Substitutions in an antibody Fv directed at the NCK2 SH2 domain

The target was the SH2 domain of human NCK2: WYYGNVTRHQAECALNERGVEGDFLIRDSESSPSDFSVSLKASGKNKHFKVQLVDNVYCIGQRRFHTMDELVEHYKKAPIFTSEHGEKLYLVRALQ

The starting Fv, numbered sequentially along each chain, was: VH: EVTLKESGPALVKPTQTLTLTCTFSGFSLDEEGVGVGWIRQPPGKALEWLANIFYHGVGTYNPSLKNRLTISKDTSKNQVVLTMTNMDPVDTATYYCARFQGEGPRVWGQGTMVTVSS VL: DIQMTQSPSSLSASVGDRVTITCLASEDVGESLAWYQQKPGKAPKLLIYAEDELASGVPSRFSGSGSGTDYTLTISSLQPEDFATYYCQQYSFLPLTFGGGTKVEIK

Backbone model:
């Protein structure tokens, strides 16, 4: 799932060309070189979530993980996004 | 329907400890991604986030206030409690509790005004 | 900490005007940006979450947009009930931070 130095725009293109809802990729942050972004294909606008690396801890919002793999496995089982209407989005599958 | 209500003293003396209780209904803190947190607003000033607690029971705190704050939950009572030590007149504010979904406060309580008088 | 800079700090507008409020984040906060409306003596009310998702019960004249560090709340045709203070808030990183507010007043 790690796509390296792919931009937000390149991630959007890849997700829109090849992805279905729940497909995701991890990329380097454009604004903070040591940080990451999770880009997620959704039926509406795609979603992008920032991951900060602080003292070897991966921080996303208020959650903390020891590895990016743990972060990904967690959000396969728990929603990374929930709408007010109760629609839930998960990291279903790495974009191929 | 989701509701939250703050309760606690309206008046606190400097150096005392403030204890605020948020009583909520219409959701459970056992749900993944659901949390309750506290935000305050001094009169005529901007909002300031204080602390959150999520289903896993670990509190997160504003680092500028970290040594003064404790947040805890009692899921059997649908309550979250915030404790803030060493109150000062500058801490006079309206204190809100709010339901968080993921990381953001989506539903707010009415707030409770706390005055710290010298 | 991520600084959220709102502009303008206040504005005056007439009913029917298009109103634009901006919020600048000191870092890219992705989709994790919300907008709130607050009337005097009341708690904030969620308008927009996830940058551009309209909250339930919020009129369609409200919209959010933005990319990178620049975010905008737009009211397409201002109504009498829209005179309030508006706040942006990021929830991408701790500590959660709010903008300083924009007061929208009747002209």
């Amino acid at each position: 799932w790690y796509y390296g130095n792919v931009t937000r725009h390149q991630a959007e293109c890849a997700l829109n060309e090849r992805g279905v809802e729940g497909d995701f990729l991890i990329r380097d942050s454009e604004s903070s070189p040591s940080d990451f972004s999770v880009s997620l294909k959704a039926s509406g606008k795609n979603k992008h979530f920032k991951v900060q690396l602080v003292d070897n801890v991966y921080c996303i919002g208020q959650r903390r993980f020891h590895t990016m793999d743990e972060l990904v496995e967690h959000y396969k089982k728990a929603p990374i996004f929930t709408s007010e209407h109760g629609e839930k989005l998960y990291l279903v599958r790495a974009l191929q | 329907e989701v509701t939250l209500k703050e309760s606690g003293p309206a008046l606190v003396k400097p150096t005392q400890t403030l204890t605020l209780t948020c009583t909520f209904s219409g959701f459970s803190l056992d749900e993944e991604g659901v949390g309750v947190g506290w935000i305050r607003q001094p009169p005529g000033k901007a909002l300031e986030w204080l602390a959150n607690i999520f289903y896993h029971g670990v509190g997160t705190y504003n680092p500028s206030l970290k040594n003064r704050l404790t947040i805890s939950k009692d899921t059997s009572k649908n309550q979250v409690v915030l404790t803030m030590t060493n109150m000062d007149p500058v801490d006079t504010a309206t204190y809100y509790c709010a339901r968080f979904q993921g990381e953001g406060p989506r539903v707010w309580g009415q707030g409770t005004m706390v005055t710290v008088s010298s | 900490d991520i600084q959220m800079t709102q502009s303008p700090s206040s504005l005056s507008a007439s009913v029917g005007d298009r109103v634009t409020i901006t919020c600048l984040a000191s870092e890219d906060v992705g989709e994790s940006l919300a907008w709130y409306q607050q009337k005097p003596g009341k708690a904030p009310k969620l308008l927009i979450y996830a940058e551009d998702e309209l909250a339930s019960g919020v009129p369609s004249r409200f919209s959010g947009s933005g990319s990178g560090t620049d975010y905008t709340l737009t009211i397409s045709s201002l109504q009498p009930e829209d005179f309030a203070t508006y706040y942006c808030q990021q929830y991408s990183f701790l500590p959660l931070t709010f903008g300083g507010g924009t007061k929208v007043e009747i002209k």

All structures and effects described here were computed predictions, not measurements.

The first design was VH F54->N/VH E103->Q/VL A55->G. F54 lay against target Q62, E103 met target G61 and Q62 and hydrogen bonded to the latter's backbone, and A55 grazed target E84. Predicted binding was weaker than for the starting Fv, which remained the parent sequence. No reliable pose emerged, and no single substitution could be blamed.

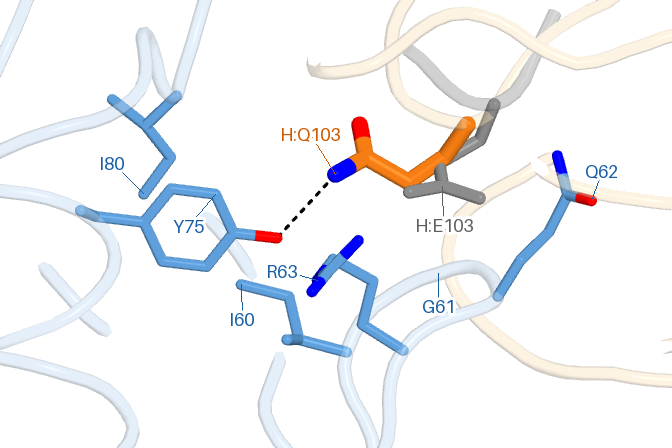
VH E103->Q near target G61, Q62 and R63, with the old side chain gray, the new one orange and target residues blue. Throughout, dashed lines are the polar contacts of just the one model drawn; the text counts only contacts that most of the models share.

VL F93->Y added a hydroxyl to a ring resting on target K50 and Q52. The Fv was predicted to bind more loosely than the parent sequence. Its placement was uncertain, though the site may have accommodated the hydroxyl poorly.

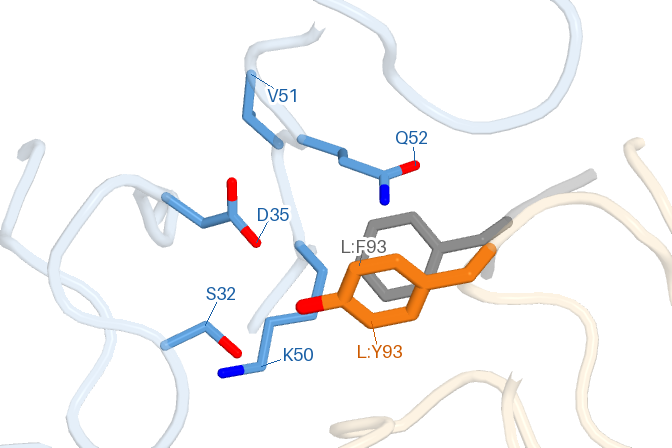
VL F93->Y beside target K50 and Q52.

VH V58->M changed a CDR-H2 residue with no consistent target contact. It was modelled as slightly stabilizing for binding and entered the parent sequence. Methionine made no consistent contact either, leaving the gain unexplained.

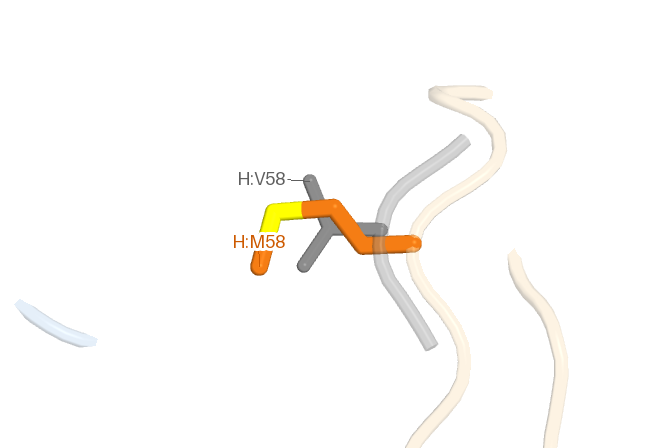
VH V58->M, with no target residue near enough to draw.

Next came VH T60->H/VH R106->L/VL E31->S. T60 hydrogen bonded to target Q62 and R106 to the target T82 backbone, while E31 formed salt bridges with target R8 and K45 and leaned on H48. One would expect this design to bind far more tightly than the parent sequence, and all three substitutions were kept. VH H60 packed against target Q62, and VH L106 had no lasting contact. VL S31 lay against target K47 and H48, bonding to the H48 backbone through both its main chain and its hydroxyl. VL E27 and D28 gained hydrogen bonds to target S32 and S31, respectively. The small serine may have seated CDR-L1 better along the target strand, but its contribution was not isolated.

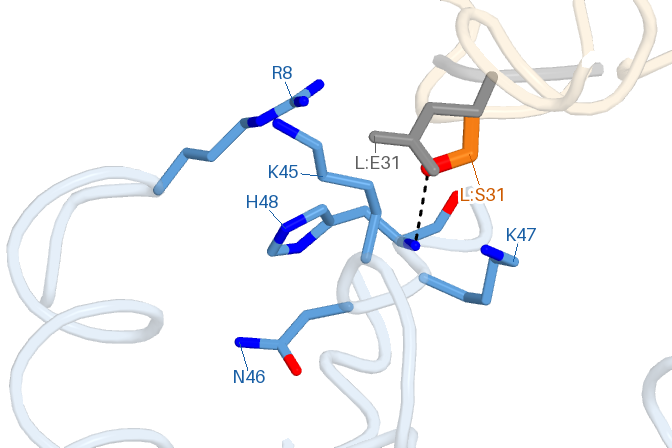
VL E31->S among target R8, K45, K47 and H48.

VL A55->R replaced the CDR-L2 alanine that grazed target E84. Predicted affinity showed little departure from the parent sequence, which was retained. The arginine formed a salt bridge with target E84, perhaps only repaying the cost of desolvating and ordering it.

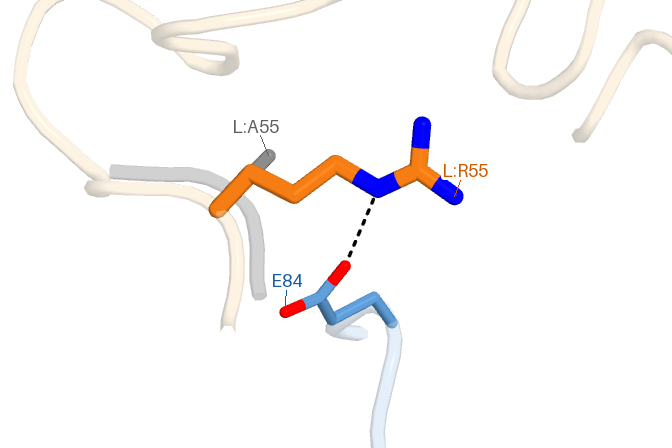
VL A55->R beside target E84.

In VH H56->I/VL G30->E/VL S32->N, the histidine had no regular partner, G30 brushed target R8, H48 and K50, and S32 brushed target H48 and F49. Computed affinity was greatly diminished, and the design was dropped. There was no dependable pose, although larger side chains might have crowded CDR-L1 against the target.

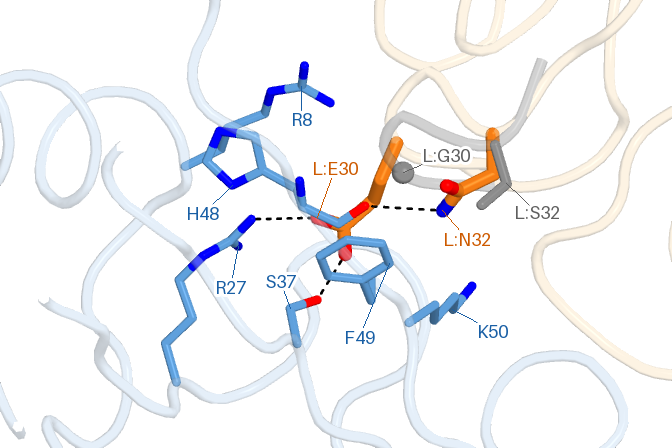
VL G30->E/VL S32->N near target R8, H48, F49 and K50.

VL G30->E was then made alone, at the glycine skirting target R8, H48 and K50. Predicted binding was far weaker than for the parent sequence. The complex again could not be placed reliably, but this substitution sufficed for a large loss. Despite the basic neighbours, the position probably needed glycine's small size or backbone freedom.

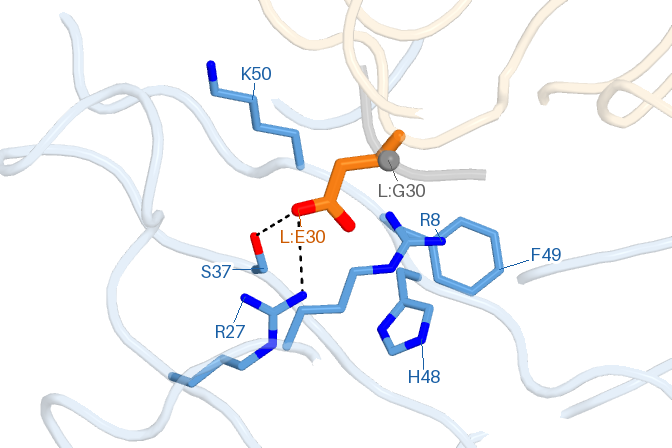
VL G30->E near target R8, R27, H48 and K50.

VH F54->H/VH P105->H/VL V29->Y altered the ring on target Q62, a CDR-H3 proline without lasting contacts, and a valine just reaching target K50. The Fv was predicted to be a much looser binder and was set aside. No trustworthy pose separated the causes; a more polar ring or extra bulk in CDR-L1 could have contributed.

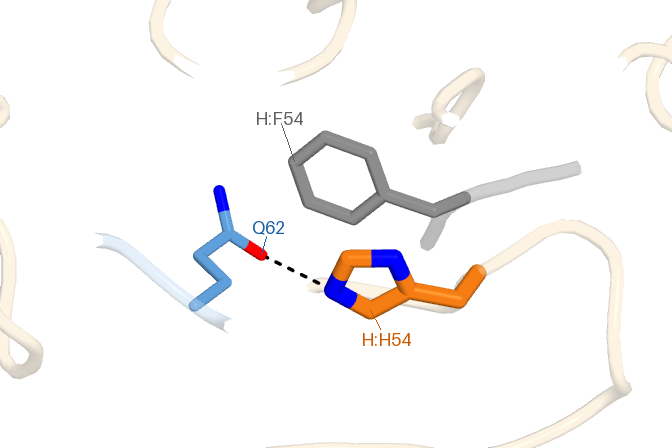
VH F54->H beside target Q62.

VH G33->N/VH G35->A gave side chains to two CDR-H1 glycines, neither in sustained contact with the target. The pair was modelled as strongly destabilizing for binding and was discarded. The pose was uncertain, and the lack of earlier contacts suggested an effect on the antibody's own conformation.

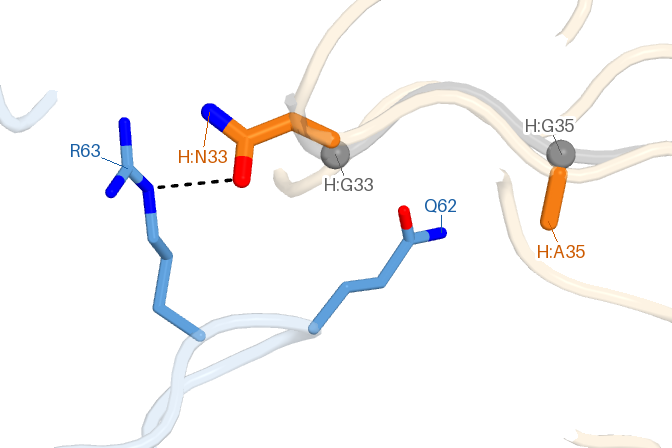
VH G33->N/VH G35->A near target Q62 and R63, with the old binder superimposed on the new pose.

VH G33->N/VH F54->N changed the same noncontacting G33 together with the ring against target Q62. One would expect this design to bind more weakly than the parent sequence, which stood. VH N33 and Y55 hydrogen bonded to target R63, and VH F100 met target Q62, but VH N54 hardly reached that glutamine. The new contacts may not have compensated for the lost ring.

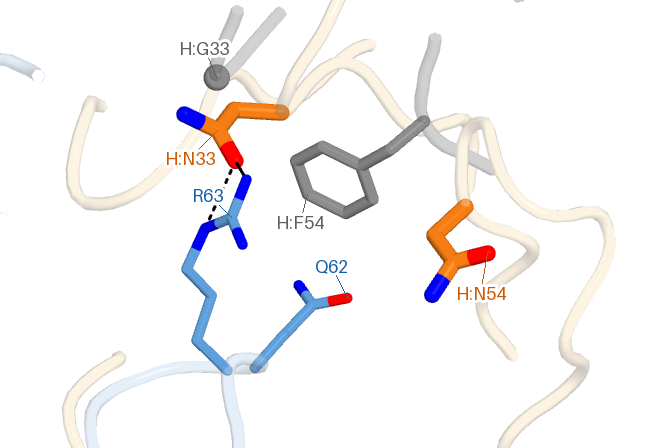
VH G33->N/VH F54->N beside target Q62 and R63.

VL E51->D shortened a CDR-L2 side chain that formed a salt bridge with target R8. Predicted affinity declined, so glutamate stayed. Aspartate paired with target K45 instead, while VL D28 lost its hydrogen bonds to target S31 and K50, and VL S31 its packing on target H48. The shorter reach may have unsettled CDR-L1 by more than the new VH contacts with target Q62, R63 and R64 could offset.

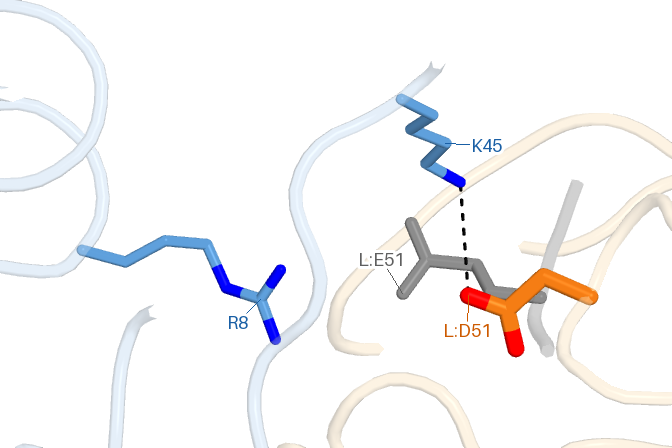
VL E51->D with target R8 and K45.

In VH N52->Q/VL V29->E/VL F93->H, N52 had lightly touched target Q62, V29 had grazed target K50, and F93 had covered target K50 and Q52. Computed affinity was diminished, and the parent sequence was kept. VH Q52 had no stable partner, and VL E29 still only grazed target K50. VL H93 preserved the packing and added a hydrogen bond to the target C59 backbone, so the contacts did not readily explain the loss.

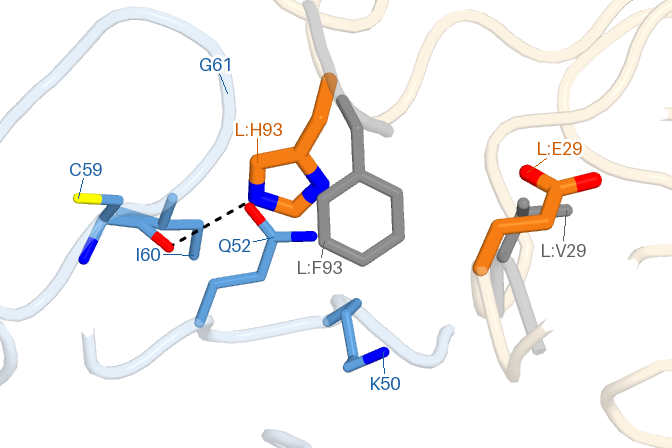
VL V29->E/VL F93->H near target K50, Q52 and C59.

VH P105->M replaced the CDR-H3 proline that lacked a steady target partner. Predicted binding was roughly equivalent, and proline stayed. Methionine lay against target E84 and other VH contacts appeared, but VL E27 lost its hydrogen bond to target S32. Gains and losses may have cancelled.

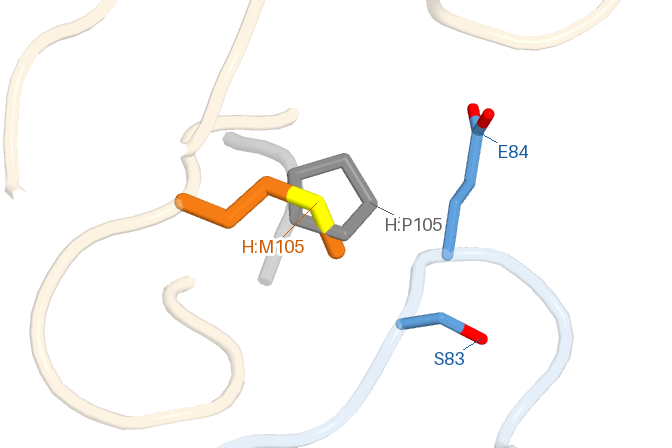
VH P105->M beside target S83 and E84.

VH Q101->T/VH E103->T/VL S92->T followed. Q101 rested on target T82, E103 by then only skimmed target F49, and S92 skimmed target K50 and G61. The design was predicted to bind more loosely and was not adopted. VH T101 traded that packing for a main-chain hydrogen bond with target Q62, VH T103 made only glancing contacts, and VL T92 packed against target K50. The short, branched threonines may have reshaped CDR-H3 unfavorably.

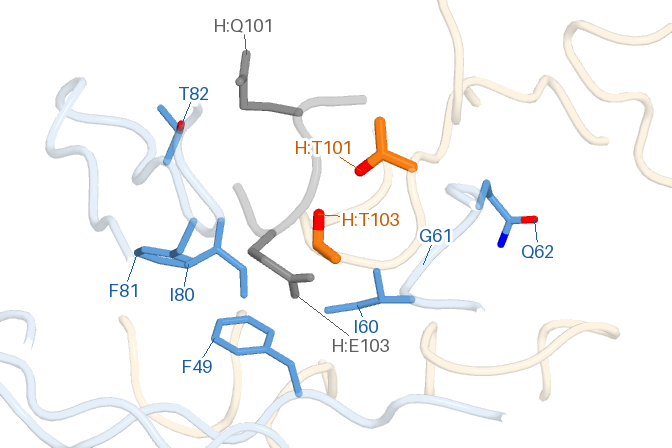
VH Q101->T/VH E103->T among target G61, Q62, F81 and T82.

VH G33->N/VH G102->N replaced glycines in CDR-H1 and CDR-H3, neither with a persistent target contact. The pair was modelled as stabilizing for binding and joined the parent sequence. VH N33 hydrogen bonded to the target P79 backbone, while VH N102 lay on target F81 and bonded to the T82 backbone. VH E32 also gained contacts with target H74 and P79. The amides probably helped by satisfying exposed main-chain groups, although neither was tested alone and N33 had also appeared in losing combinations.

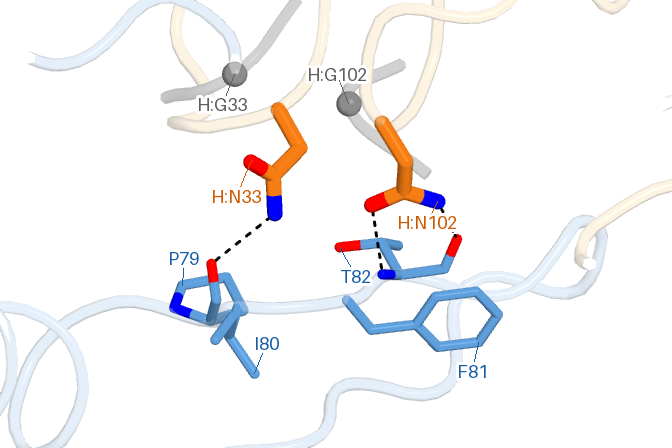
VH G33->N/VH G102->N along target P79, I80, F81 and T82.

VH F54->N/VL A55->G removed the ring on target Q62 and the methyl near target E84. One would expect weaker binding than for the parent sequence, which was unchanged. Both new residues made only marginal contact, and VH E32 let go of target H74, A78 and P79. The phenylalanine may have helped position neighbouring CDR-H1, though it was never changed alone.

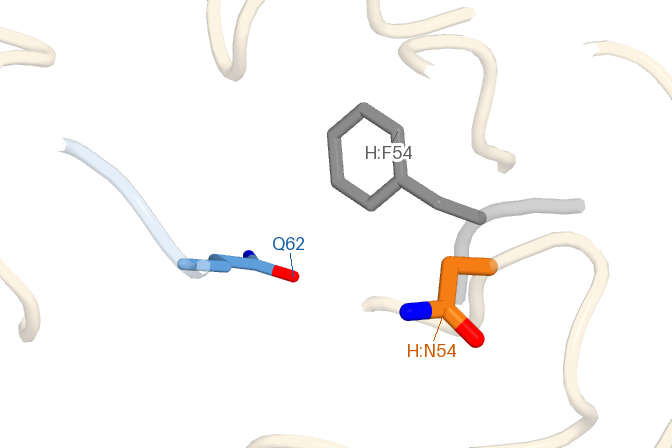
VH F54->N beside target Q62.

VH Q101->L replaced a glutamine that packed against target T82 and hydrogen bonded to the backbone of target T82 and S83. Predicted affinity improved slightly, and the substitution was kept. Leucine retained the packing without those bonds, suggesting that nonpolar contact served at least as well here.

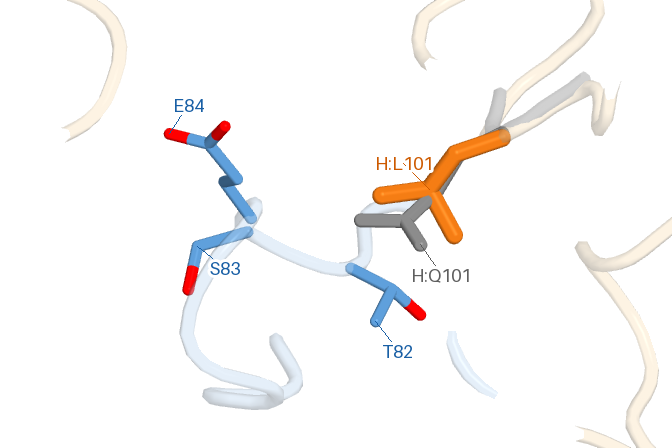
VH Q101->L beside target T82, S83 and E84.

The best design carried VH G33->N/V58->M/T60->H/Q101->L/G102->N/R106->L and VL E31->S. It had a confidently modelled interface and was predicted to bind far better than the starting Fv. Its sequence was: VH: EVTLKESGPALVKPTQTLTLTCTFSGFSLDEENVGVGWIRQPPGKALEWLANIFYHGMGHYNPSLKNRLTISKDTSKNQVVLTMTNMDPVDTATYYCARFLNEGPLVWGQGTMVTVSS VL: DIQMTQSPSSLSASVGDRVTITCLASEDVGSSLAWYQQKPGKAPKLLIYAEDELASGVPSRFSGSGSGTDYTLTISSLQPEDFATYYCQQYSFLPLTFGGGTKVEIK

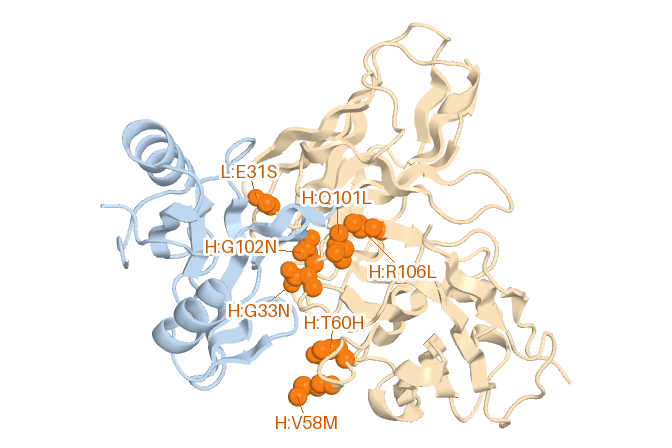
The final complex, with the target pale blue, the Fv pale orange and side chains differing from the start as orange spheres.

Overall, the predictions favored compact polar side chains that reached the target's backbone: VL S31 at target H48, VH N33 at P79, VH N102 at T82 and, in the final model, VH H60 at Q62. All arrived in combinations, so their individual shares remained unknown. Alongside them, the favored designs had nonpolar packing from VH F54 on target Q62, VL F93 on target K50 and Q52, and VH L101 on target T82, with the unvaried VL Y49 across target F81, S83 and E84. Acidic VL D28, E51 and E53 paired with target K50, R8 and K47, respectively.

The predictions argued against glutamate in place of VL G30, aspartate at VL 51 and tyrosine at VL 93, and every design lacking VH F54 fared worse. Extra contacts with target E84 from VL R55 or VH M105 brought no predicted gain, so a nearby charge or an added contact was not by itself a reason to substitute.